# Mutating an antibody Fv against a Flavobacteriales DUF2007 protein

The starting design is an antibody Fv with no reliably predicted placement on its target, a DUF2007 domain-containing protein from Flavobacteriales. All structures and outcomes here are computed, and none has been tested in the laboratory.

Target sequence: MVSNWEIIYKTNNPNDSEIVKSVLKDNGIEVVFVNKMDSMNLHLTNSAFIELHVKPNDLVKARHLITKYSL

Starting design: VH: QVQLVQSGAEVKKPGASVKVSCKAFGYTFTDSFLHWVRQAPGQGLEWVGWILPNFGFTKYAQKFQGRVTMTRDTSISTAYMELSRLRSDDTAVYYCARVSKLDDFDIIDVWGQGTMVTVSS VL: DIQMTQSPSSVSASVGDRVTIACRASQDVDIFVNWYQQRPGKAPQLLIYAASNLHSGVPSRFSGSGSGTDFTLTINSLQPEDFATYYCQQDYALPFTFGGGTKLEIK

The predicted pose of the binder on its target:
Amino acid sequence: MVSNWEIIYKTNNPNDSEIVKSVLKDNGIEVVFVNKMDSMNLHLTNSAFIELHVKPNDLVKARHLITKYSL
Amino acid sequence: QVQLVQSGAEVKKPGASVKVSCKAFGYTFTDSFLHWVRQAPGQGLEWVGWILPNFGFTKYAQKFQGRVTMTRDTSISTAYMELSRLRSDDTAVYYCARVSKLDDFDIIDVWGQGTMVTVSS
Amino acid sequence: DIQMTQSPSSVSASVGDRVTIACRASQDVDIFVNWYQQRPGKAPQLLIYAASNLHSGVPSRFSGSGSGTDFTLTINSLQPEDFATYYCQQDYALPFTFGGGTKLEIK
């Protein structure tokens, strides 16, 4: 359900994802949470199992907020 | 109507700790970052750290890492900054400050009145 | 850390004068510079955010400009209430850092 969305944050820590999601939502950015825990490929790659996705138009603002708050 | 009210002035000896409080009024305390900024007498402003009150998540400036602890009590809309192992160069006014959203920017806007902390022998 | 170098450190000026205060960032901070006014014994107050936007209630004689590394606060036609200390601040990245301040005094 995220085919036209961009990854802006990856983590294995659910608390970090909730904080980042909260900051982005408070700034009017729609965020889609993607849980990859059901993927057989997680153990075969060095990938985080939680991804946050935003629309392309929000990408620059979202990355800036993540940098600004050292998230 | 949005207001931050800080605890009163403190006089401390070197090596002691101080805990400054900051009570929020007129907004939902858990909805915005709260920053702590200090100012030594006759000097400029120095960022100490922030807390996100909803989760209690914090970031501190490197020079305070290990000596500062920022906490909050959401039931009374109050944030705290505790600074330990005080030195004379920690003498400063300590401000709490709230972020406002201005044209989609997160800006430090509303400041407490400041709390003077004096560290002297 | 991003250093904010503010100049001049002090200015002596008269009511009605035009004053310009400069702030230089040690790296590109885009438009993410704010300006604060501080009266003696008081907390700082926001004047300008994101380089050029006037905060609510701030008189139009205040203006800000710049992007990247070079920023300016201008006060047109100084009024008695404008004699204070002014700080620039970057909020591009933590730690947020302030300029050293510019004290504006009556000549």
């Amino acid at each position: 359900m995220v085919s036209n969305w961009e990854i802006i944050y990856k983590t294995n820590n659910p608390n970090d994802s909730e904080i980042v999601k909260s900051v982005l939502k408070d700034n009017g950015i729609e965020v889609v949470f993607v849980n990859k825990m059901d993927s057989m490929n997680l153990h075969l790659t060095n990938s985080a199992f939680i991804e946050l996705h935003v629309k392309p138009n929000d990408l620059v603002k979202a990355r800036h907020l993540i940098t600004k708050y050292s998230l | 109507q949005v207001q931050l009210v800080q605890s009163g002035a403190e006089v401390k000896k070197p090596g002691a700790s101080v805990k400054v409080s900051c009570k929020a009024f007129g907004y939902t305390f858990t909805d915005s970052f709260l920053h702590w900024v200090r100012q030594a007498p006759g000097q400029g402003l120095e960022w100490v750290g922030w807390i996100l009150p909803n989760f209690g998540f914090t970031k501190y400036a490197q020079k305070f890492q290990g000596r500062v602890t920022m906490t909050r009590d959401t039931s009374i809309s109050t944030a705290y900054m505790e600074l330990s192992r005080l030195r004379s160069d920690d003498t400063a006014v300590y401000y709490c400050a709230r972020v406002s959203k201005l044209d989609d920017f997160d800006i430090i806007d509303v400041w407490g009145q400041g709390t003077m902390v004096t560290v002297s022998s | 850390d991003i250093q904010m170098t503010q100049s001049p450190s002090s200015v002596s000026a008269s009511v009605g004068d035009r004053v310009t205060i400069a702030c230089r960032a040690s790296q590109d901070v885009d438009i993410f510079v704010n300006w604060y006014q501080q009266r003696p014994g008081k907390a700082p107050q926001l004047l300008i955010y994101a380089a050029s936007n006037l905060h609510s209630g701030v008189p139009s004689r205040f203006s800000g400009s710049g992007s990247g590394t070079d920023f300016t606060l201008t006060i047109n036609s100084l009024q008695p209430e404008d004699f204070a200390t002014y700080y620039c601040q970057q909020d591009y990245a933590l730690p947020f850092t302030f300029g050293g301040g510019t004290k504006l005094e009556i000549k």

Residues are numbered sequentially along each chain, not by an antibody scheme. Each variant is compared with its parent, the best design so far.

## Light-chain F32Y

This mutation adds a hydroxyl to light-chain Phe32 in CDR-L1, which has no assignable contacts in the unsettled parent. It is predicted to be neutral and is not kept. The placement stays uncertain, so the hydroxyl alone seems insufficient to anchor the Fv.

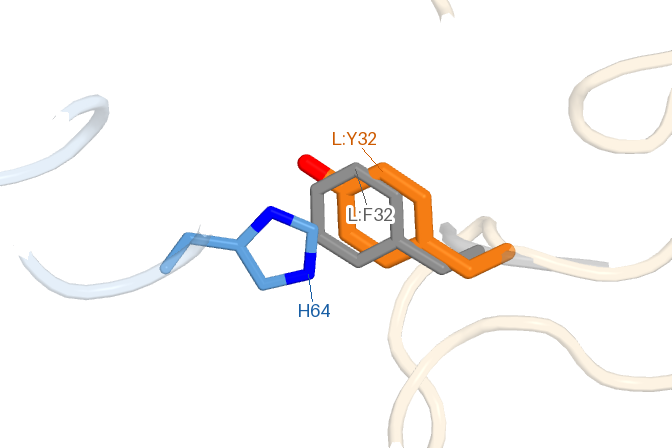
Light-chain F32Y is shown with the old side chain in gray, the new one in orange and target His64 in blue. The close-ups each come from a single predicted structure, whose polar contacts are dashed; the discussion ignores those that don't recur across predictions.

## Heavy-chain D31Y and light-chain L94R

Heavy-chain Asp31 in CDR-H1 becomes aromatic, and light-chain Leu94 in CDR-L3 becomes positively charged. Neither has a known partner in the parent. The pair gives a predicted loss and is dropped. With the complex still undefined, contacts cannot explain why.

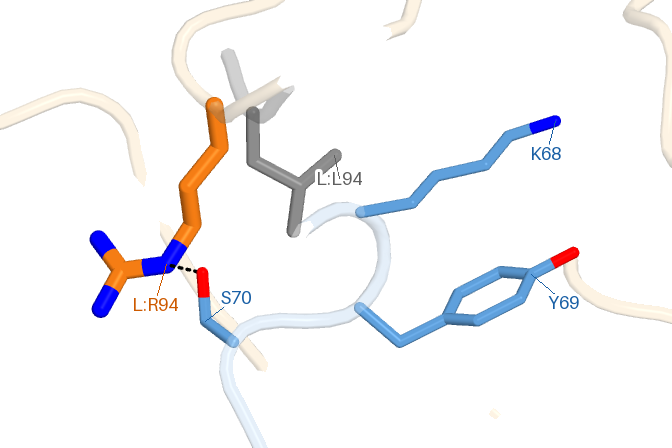
Light-chain L94R is shown with target Lys68, Tyr69 and Ser70.

## Light-chain D91L and Y92L

Leucines replace light-chain Asp91 and Tyr92, CDR-L3 neighbors whose contacts are likewise unknown. This is predicted to be deleterious, and the parent stands. The loop gives up a charge and an aromatic ring, but no dependable pose shows which matters.

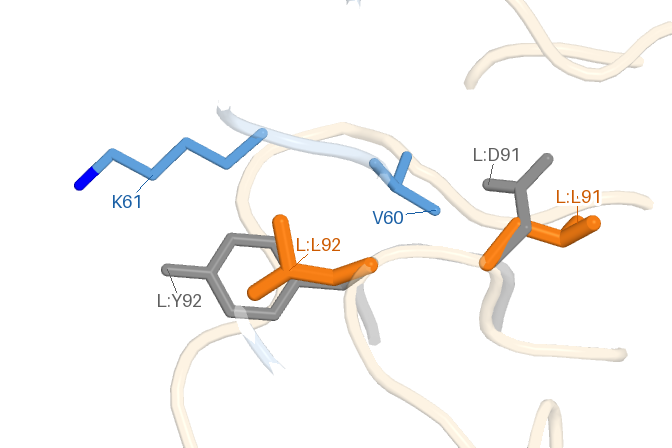
Light-chain D91L and Y92L appear with target Val60 and Lys61, the old binder laid onto the new pose.

## Heavy-chain W50F

Heavy-chain Trp50 in CDR-H2, also without defined contacts, shrinks to phenylalanine. The result is a large predicted gain, and this variant becomes the parent.

The Fv now settles on a mostly helical surface, with heavy-chain Phe50 against target Tyr69. The smaller ring may be easier to seat among this parent's side chains, though there is no reliable earlier pose for comparison.

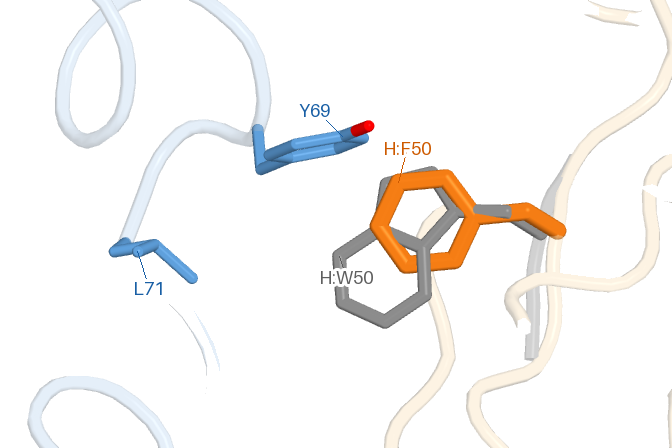
Heavy-chain W50F is shown with target Tyr69 and Leu71.

## Heavy-chain F33L and D104G, light-chain D91M

Heavy-chain Phe33 in CDR-H1, which rests on target Val23 and Tyr69, becomes leucine. Heavy-chain Asp104 in CDR-H3, which grazes target Asn27 and Lys61, becomes glycine. Light-chain Asp91, salt-bridged to target Lys68, becomes methionine. Together they bring a large predicted loss and are discarded.

Leucine keeps target Tyr69 but loses Val23, and glycine only brushes Asn27. Methionine has a backbone hydrogen bond to target Lys68 in place of the salt bridge. Heavy-chain Asp106 picks up a bridge to that lysine but stops packing on target Tyr69. Poorer packing and rearranged charge pairing may both contribute.

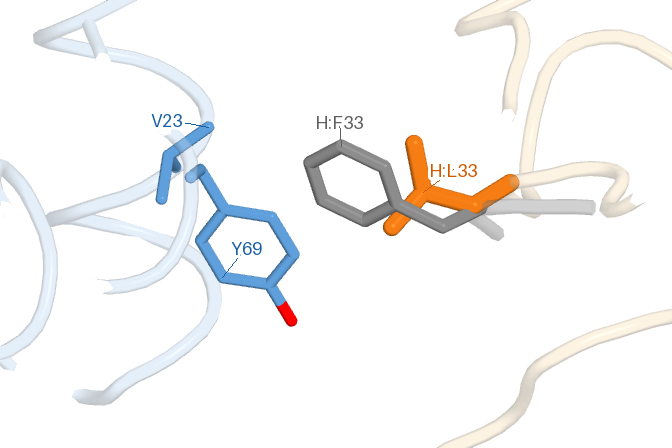
Heavy-chain F33L is shown with target Val23 and Tyr69.

## Heavy-chain K101N and D106Y

In CDR-H3, heavy-chain Lys101 lies against target Asp26. Heavy-chain Asp106 makes a backbone hydrogen bond to target Lys68, and both packs against and hydrogen-bonds to Tyr69. Changing them to asparagine and tyrosine is predicted to be strongly deleterious, so neither is kept.

The Fv no longer has a clear placement. A bulky ring at position 106 may crowd the interface, but its effect cannot be separated from the loss of the lysine.

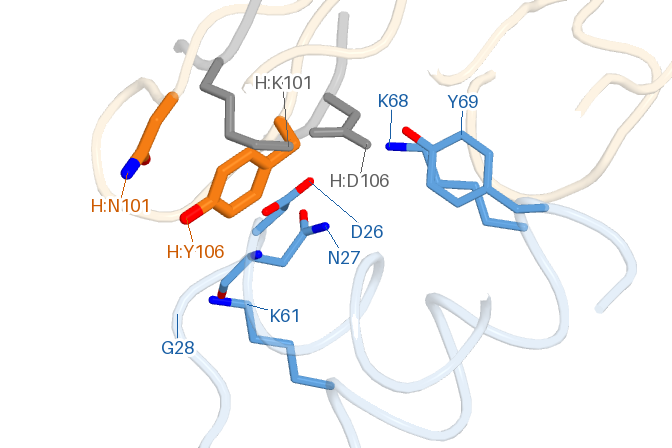
Heavy-chain K101N and D106Y appear with target residues including Asp26, Asn27, Lys68 and Tyr69.

## Light-chain F32V, A93G and F96I

All three light-chain side chains get smaller. In the parent, Phe32 leans on target His64, Ala93 skims target Thr67 and Lys68, and Phe96 in CDR-L3 presses on that same lysine. A predicted loss follows, and the parent stays.

Valine scarcely reaches target His64, glycine only grazes Lys68, and isoleucine has no persistent contact. The branched side chains probably lack the reach and flat surface of the rings.

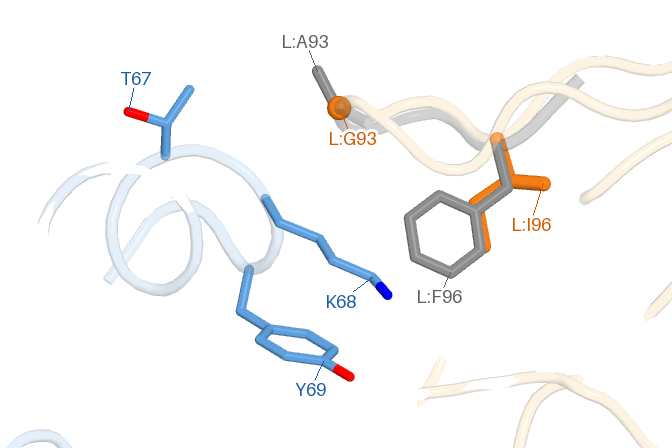
Light-chain A93G and F96I are shown with target Thr67, Lys68 and Tyr69.

## Heavy-chain F50W, F57K and V99E

Heavy-chain Phe50, against target Tyr69, returns to tryptophan. Heavy-chain Phe57 in CDR-H2, against target Ile19 and Leu71, becomes lysine. Heavy-chain Val99 in CDR-H3, with no stable contact, becomes glutamate. The combination is predicted to be beneficial and becomes the parent.

Tryptophan covers target Tyr69 and Leu71 and hydrogen-bonds to the Tyr69 backbone, which phenylalanine's ring cannot do. Lysine still lies along target Ile19 and adds a salt bridge to Asp16. Glutamate packs against target Tyr69 and hydrogen-bonds to it, while heavy-chain Asp106 leaves that tyrosine and bonds to target Asn27.

These polar pairings plausibly explain the gain, though no single mutation can be credited. Since removing Trp50 helps in the starting design, its value may depend on its neighbors.

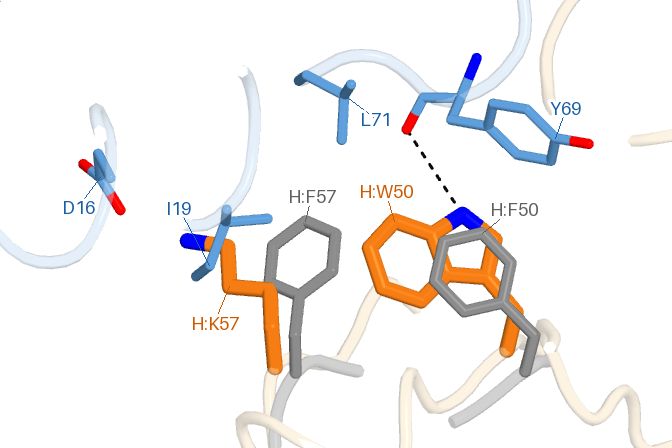
Heavy-chain F57K and F50W are shown with target Asp16, Ile19, Tyr69 and Leu71.

## Heavy-chain F33E and F55V

Glutamate replaces heavy-chain Phe33, the ring on target Val23 and Tyr69. Valine replaces heavy-chain Phe55 in CDR-H2, which spans target Glu18, Ile19 and Ser22. The predicted loss is large, and both are rejected.

Glutamate keeps target Tyr69 and hydrogen-bonds to Asn27, but loses Val23 and sits near the like-charged Asp26. Valine reaches only target Ile19. The salt bridge from heavy-chain Lys57 also disappears, as does the hydrogen bond from Trp50. Repulsion and thinner coverage of the helix are likely causes.

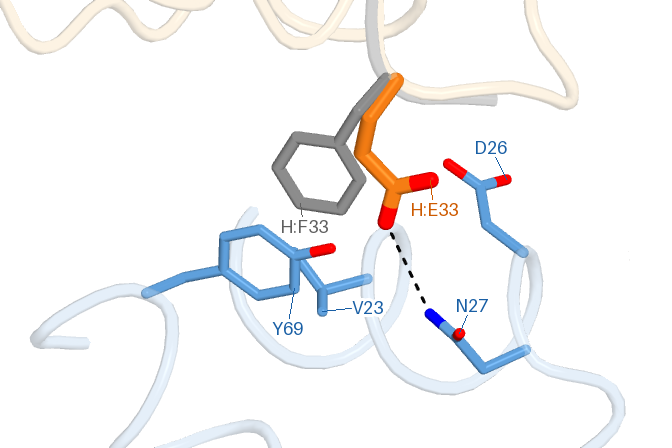
Heavy-chain F33E appears with target Val23, Asp26, Asn27 and Tyr69, the old binder laid onto the new pose.

## Heavy-chain D106E and light-chain D91Y

Heavy-chain Asp106, hydrogen-bonded to target Asn27 and Lys68, grows by one methylene. Light-chain Asp91, the charge partner of target Lys68, becomes tyrosine. This variant is predicted to be strongly deleterious and is set aside.

Glutamate retains the backbone hydrogen bond to target Lys68 but misses Asn27. Tyrosine lies against the lysine without balancing its charge. Either missing polar interaction could account for the loss.

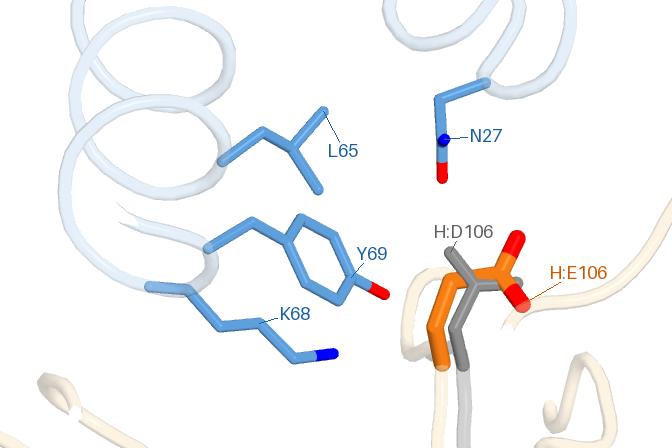
Heavy-chain D106E is shown with target Asn27, Leu65, Lys68 and Tyr69.

## Heavy-chain F33Y and F55M, light-chain D91Q

Heavy-chain Phe33, on target Val23 and Tyr69, acquires a hydroxyl. Heavy-chain Phe55, across target Glu18, Ile19 and Ser22, becomes methionine. Light-chain Asp91, paired with target Lys68, becomes glutamine. The outcome is a large predicted loss, leaving the parent in place.

Tyrosine hydrogen-bonds to target Asp26 but gives up Val23, methionine loses Ser22, and glutamine hardly meets Lys68. Heavy-chain Trp50 and Lys57 again lose their polar bonds. New hydrogen bonds apparently do not make up for the lost packing and salt bridges.

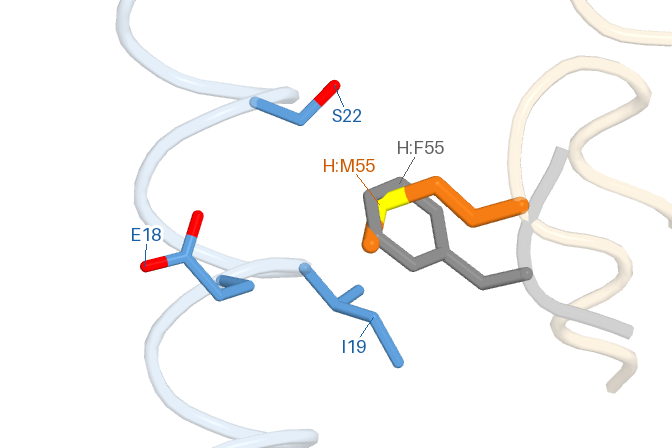
Heavy-chain F55M is shown with target Glu18, Ile19 and Ser22.

## Heavy-chain D106N and light-chain F32Y

Heavy-chain Asp106, bonded to target Asn27 and Lys68, becomes its uncharged amide. Light-chain Phe32, against target His64, becomes tyrosine. The pair yields a predicted gain, and both are carried forward.

Both new residues keep the old contacts, which therefore do not explain the improvement. Asparagine may preserve the fit while easing repulsion from heavy-chain Glu99. F32Y is neutral in the starting design but could contribute now that the Fv is seated.

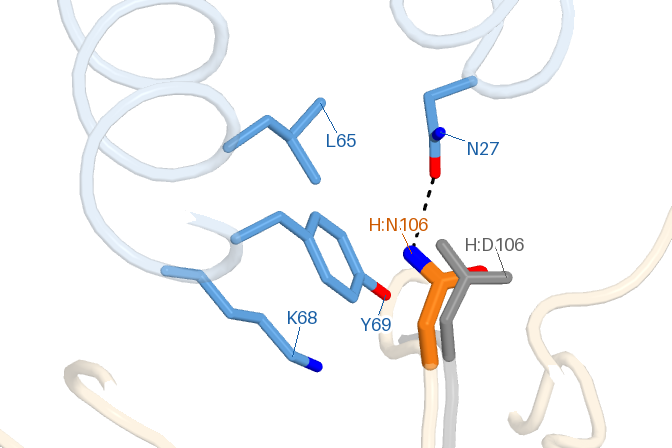
Heavy-chain D106N is shown with target Asn27, Leu65, Lys68 and Tyr69.

## Heavy-chain N106I

Isoleucine replaces heavy-chain Asn106, which hydrogen-bonds to target Asn27 and Lys68. The mutation is predicted to be deleterious, so asparagine stays.

The backbone bond to target Lys68 survives, but a nonpolar side chain cannot bond to Asn27. The glutamate variant loses the same bond, suggesting that this position needs a side chain both short and polar.

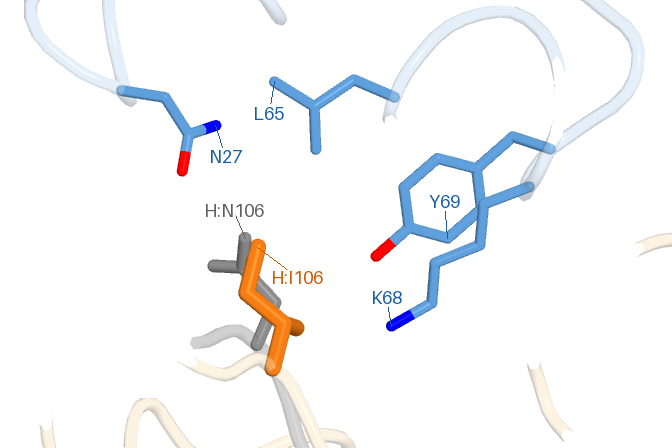
Heavy-chain N106I is shown with target Asn27, Leu65, Lys68 and Tyr69.

## Heavy-chain K101R

Heavy-chain Lys101, hydrogen-bonded to the backbone of target Asp26, becomes arginine. The prediction is essentially unchanged, and lysine is retained.

Arginine instead packs against and hydrogen-bonds to target Asn27, while approaching the like-charged Lys61. The benefits and costs may cancel.

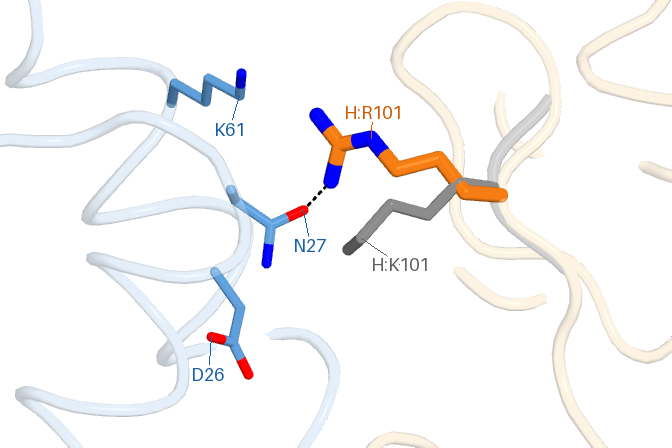
Heavy-chain K101R is shown with target Asp26, Asn27 and Lys61.

## Heavy-chain D104G

Heavy-chain Asp104 forms a salt bridge with target Lys61 in this parent. Replacing it with glycine is predicted to be neutral, and the change is not adopted.

Glycine makes only glancing contact with that lysine, but heavy-chain Lys101 gains a salt bridge to target Asp26. One charge pair seems to substitute for another.

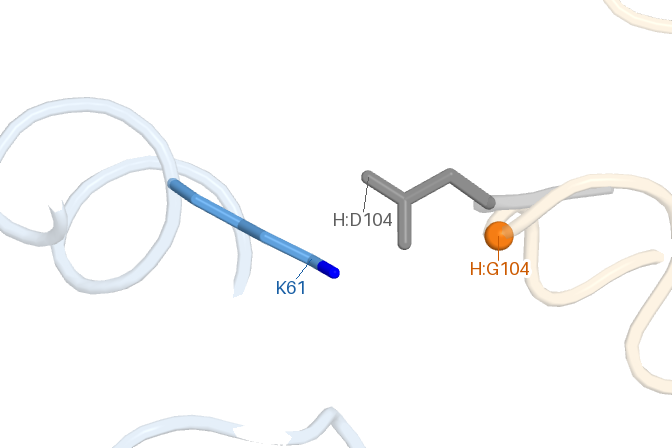
Heavy-chain D104G is shown with target Lys61.

## Light-chain D30N and A93G

Light-chain Asp30 in CDR-L1, with no lasting target contact, becomes asparagine. Light-chain Ala93, which skims target Thr67 and Lys68, becomes glycine. Neither a gain nor a loss is predicted, and the parent stands. Contacts stay the same, probably because both positions are peripheral.

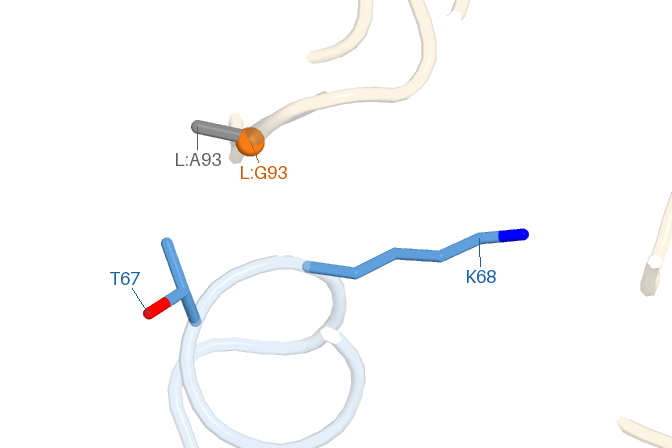
Light-chain A93G is shown with target Thr67 and Lys68.

## The resulting design

The best design is the variant that adds heavy-chain D106N and light-chain F32Y. It also carries heavy-chain F57K and V99E, with Trp50 as in the start. It shows a large predicted gain over the starting design and has a confidently modelled interface.

Final design: VH: QVQLVQSGAEVKKPGASVKVSCKAFGYTFTDSFLHWVRQAPGQGLEWVGWILPNFGKTKYAQKFQGRVTMTRDTSISTAYMELSRLRSDDTAVYYCARESKLDDFNIIDVWGQGTMVTVSS VL: DIQMTQSPSSVSASVGDRVTIACRASQDVDIYVNWYQQRPGKAPQLLIYAASNLHSGVPSRFSGSGSGTDFTLTINSLQPEDFATYYCQQDYALPFTFGGGTKLEIK

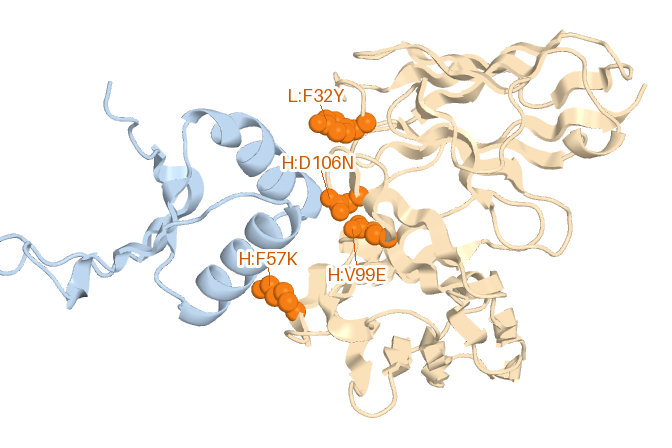
The whole final complex is shown with the target in pale blue, the binder in pale orange and side chains that differ from the start as orange spheres.

## What this target wants from a binder

The predictions favor a binder that surrounds target Lys68 and Tyr69. The lysine is best met by an acid at light-chain 91 and a ring at light-chain 96. The tyrosine is enclosed by heavy-chain Phe33, Trp50 and Glu99 and light-chain Leu94. Alongside, light-chain Tyr32 covers target His64, and heavy-chain Lys59 bonds to the backbone of target Ser70.

Along the target helix from Asp16 to Asn27, the predictions favor phenylalanines at heavy-chain 33 and 55 over target Val23 and Ile19, and a lysine at heavy-chain 57 to pair with target Asp16. Heavy-chain 106 does best with a short polar side chain that bonds to target Asn27. There is more latitude at heavy-chain 101 and 104 and light-chain 30 and 93.

The predictions disfavor trading the packing rings for aliphatic side chains, removing the charge at light-chain 91, placing an acid at heavy-chain 33 beside target Asp26, and making heavy-chain 106 longer or nonpolar. Apart from the cost of isoleucine at 106, these cautions rest on combined mutations and are less certain for any one position.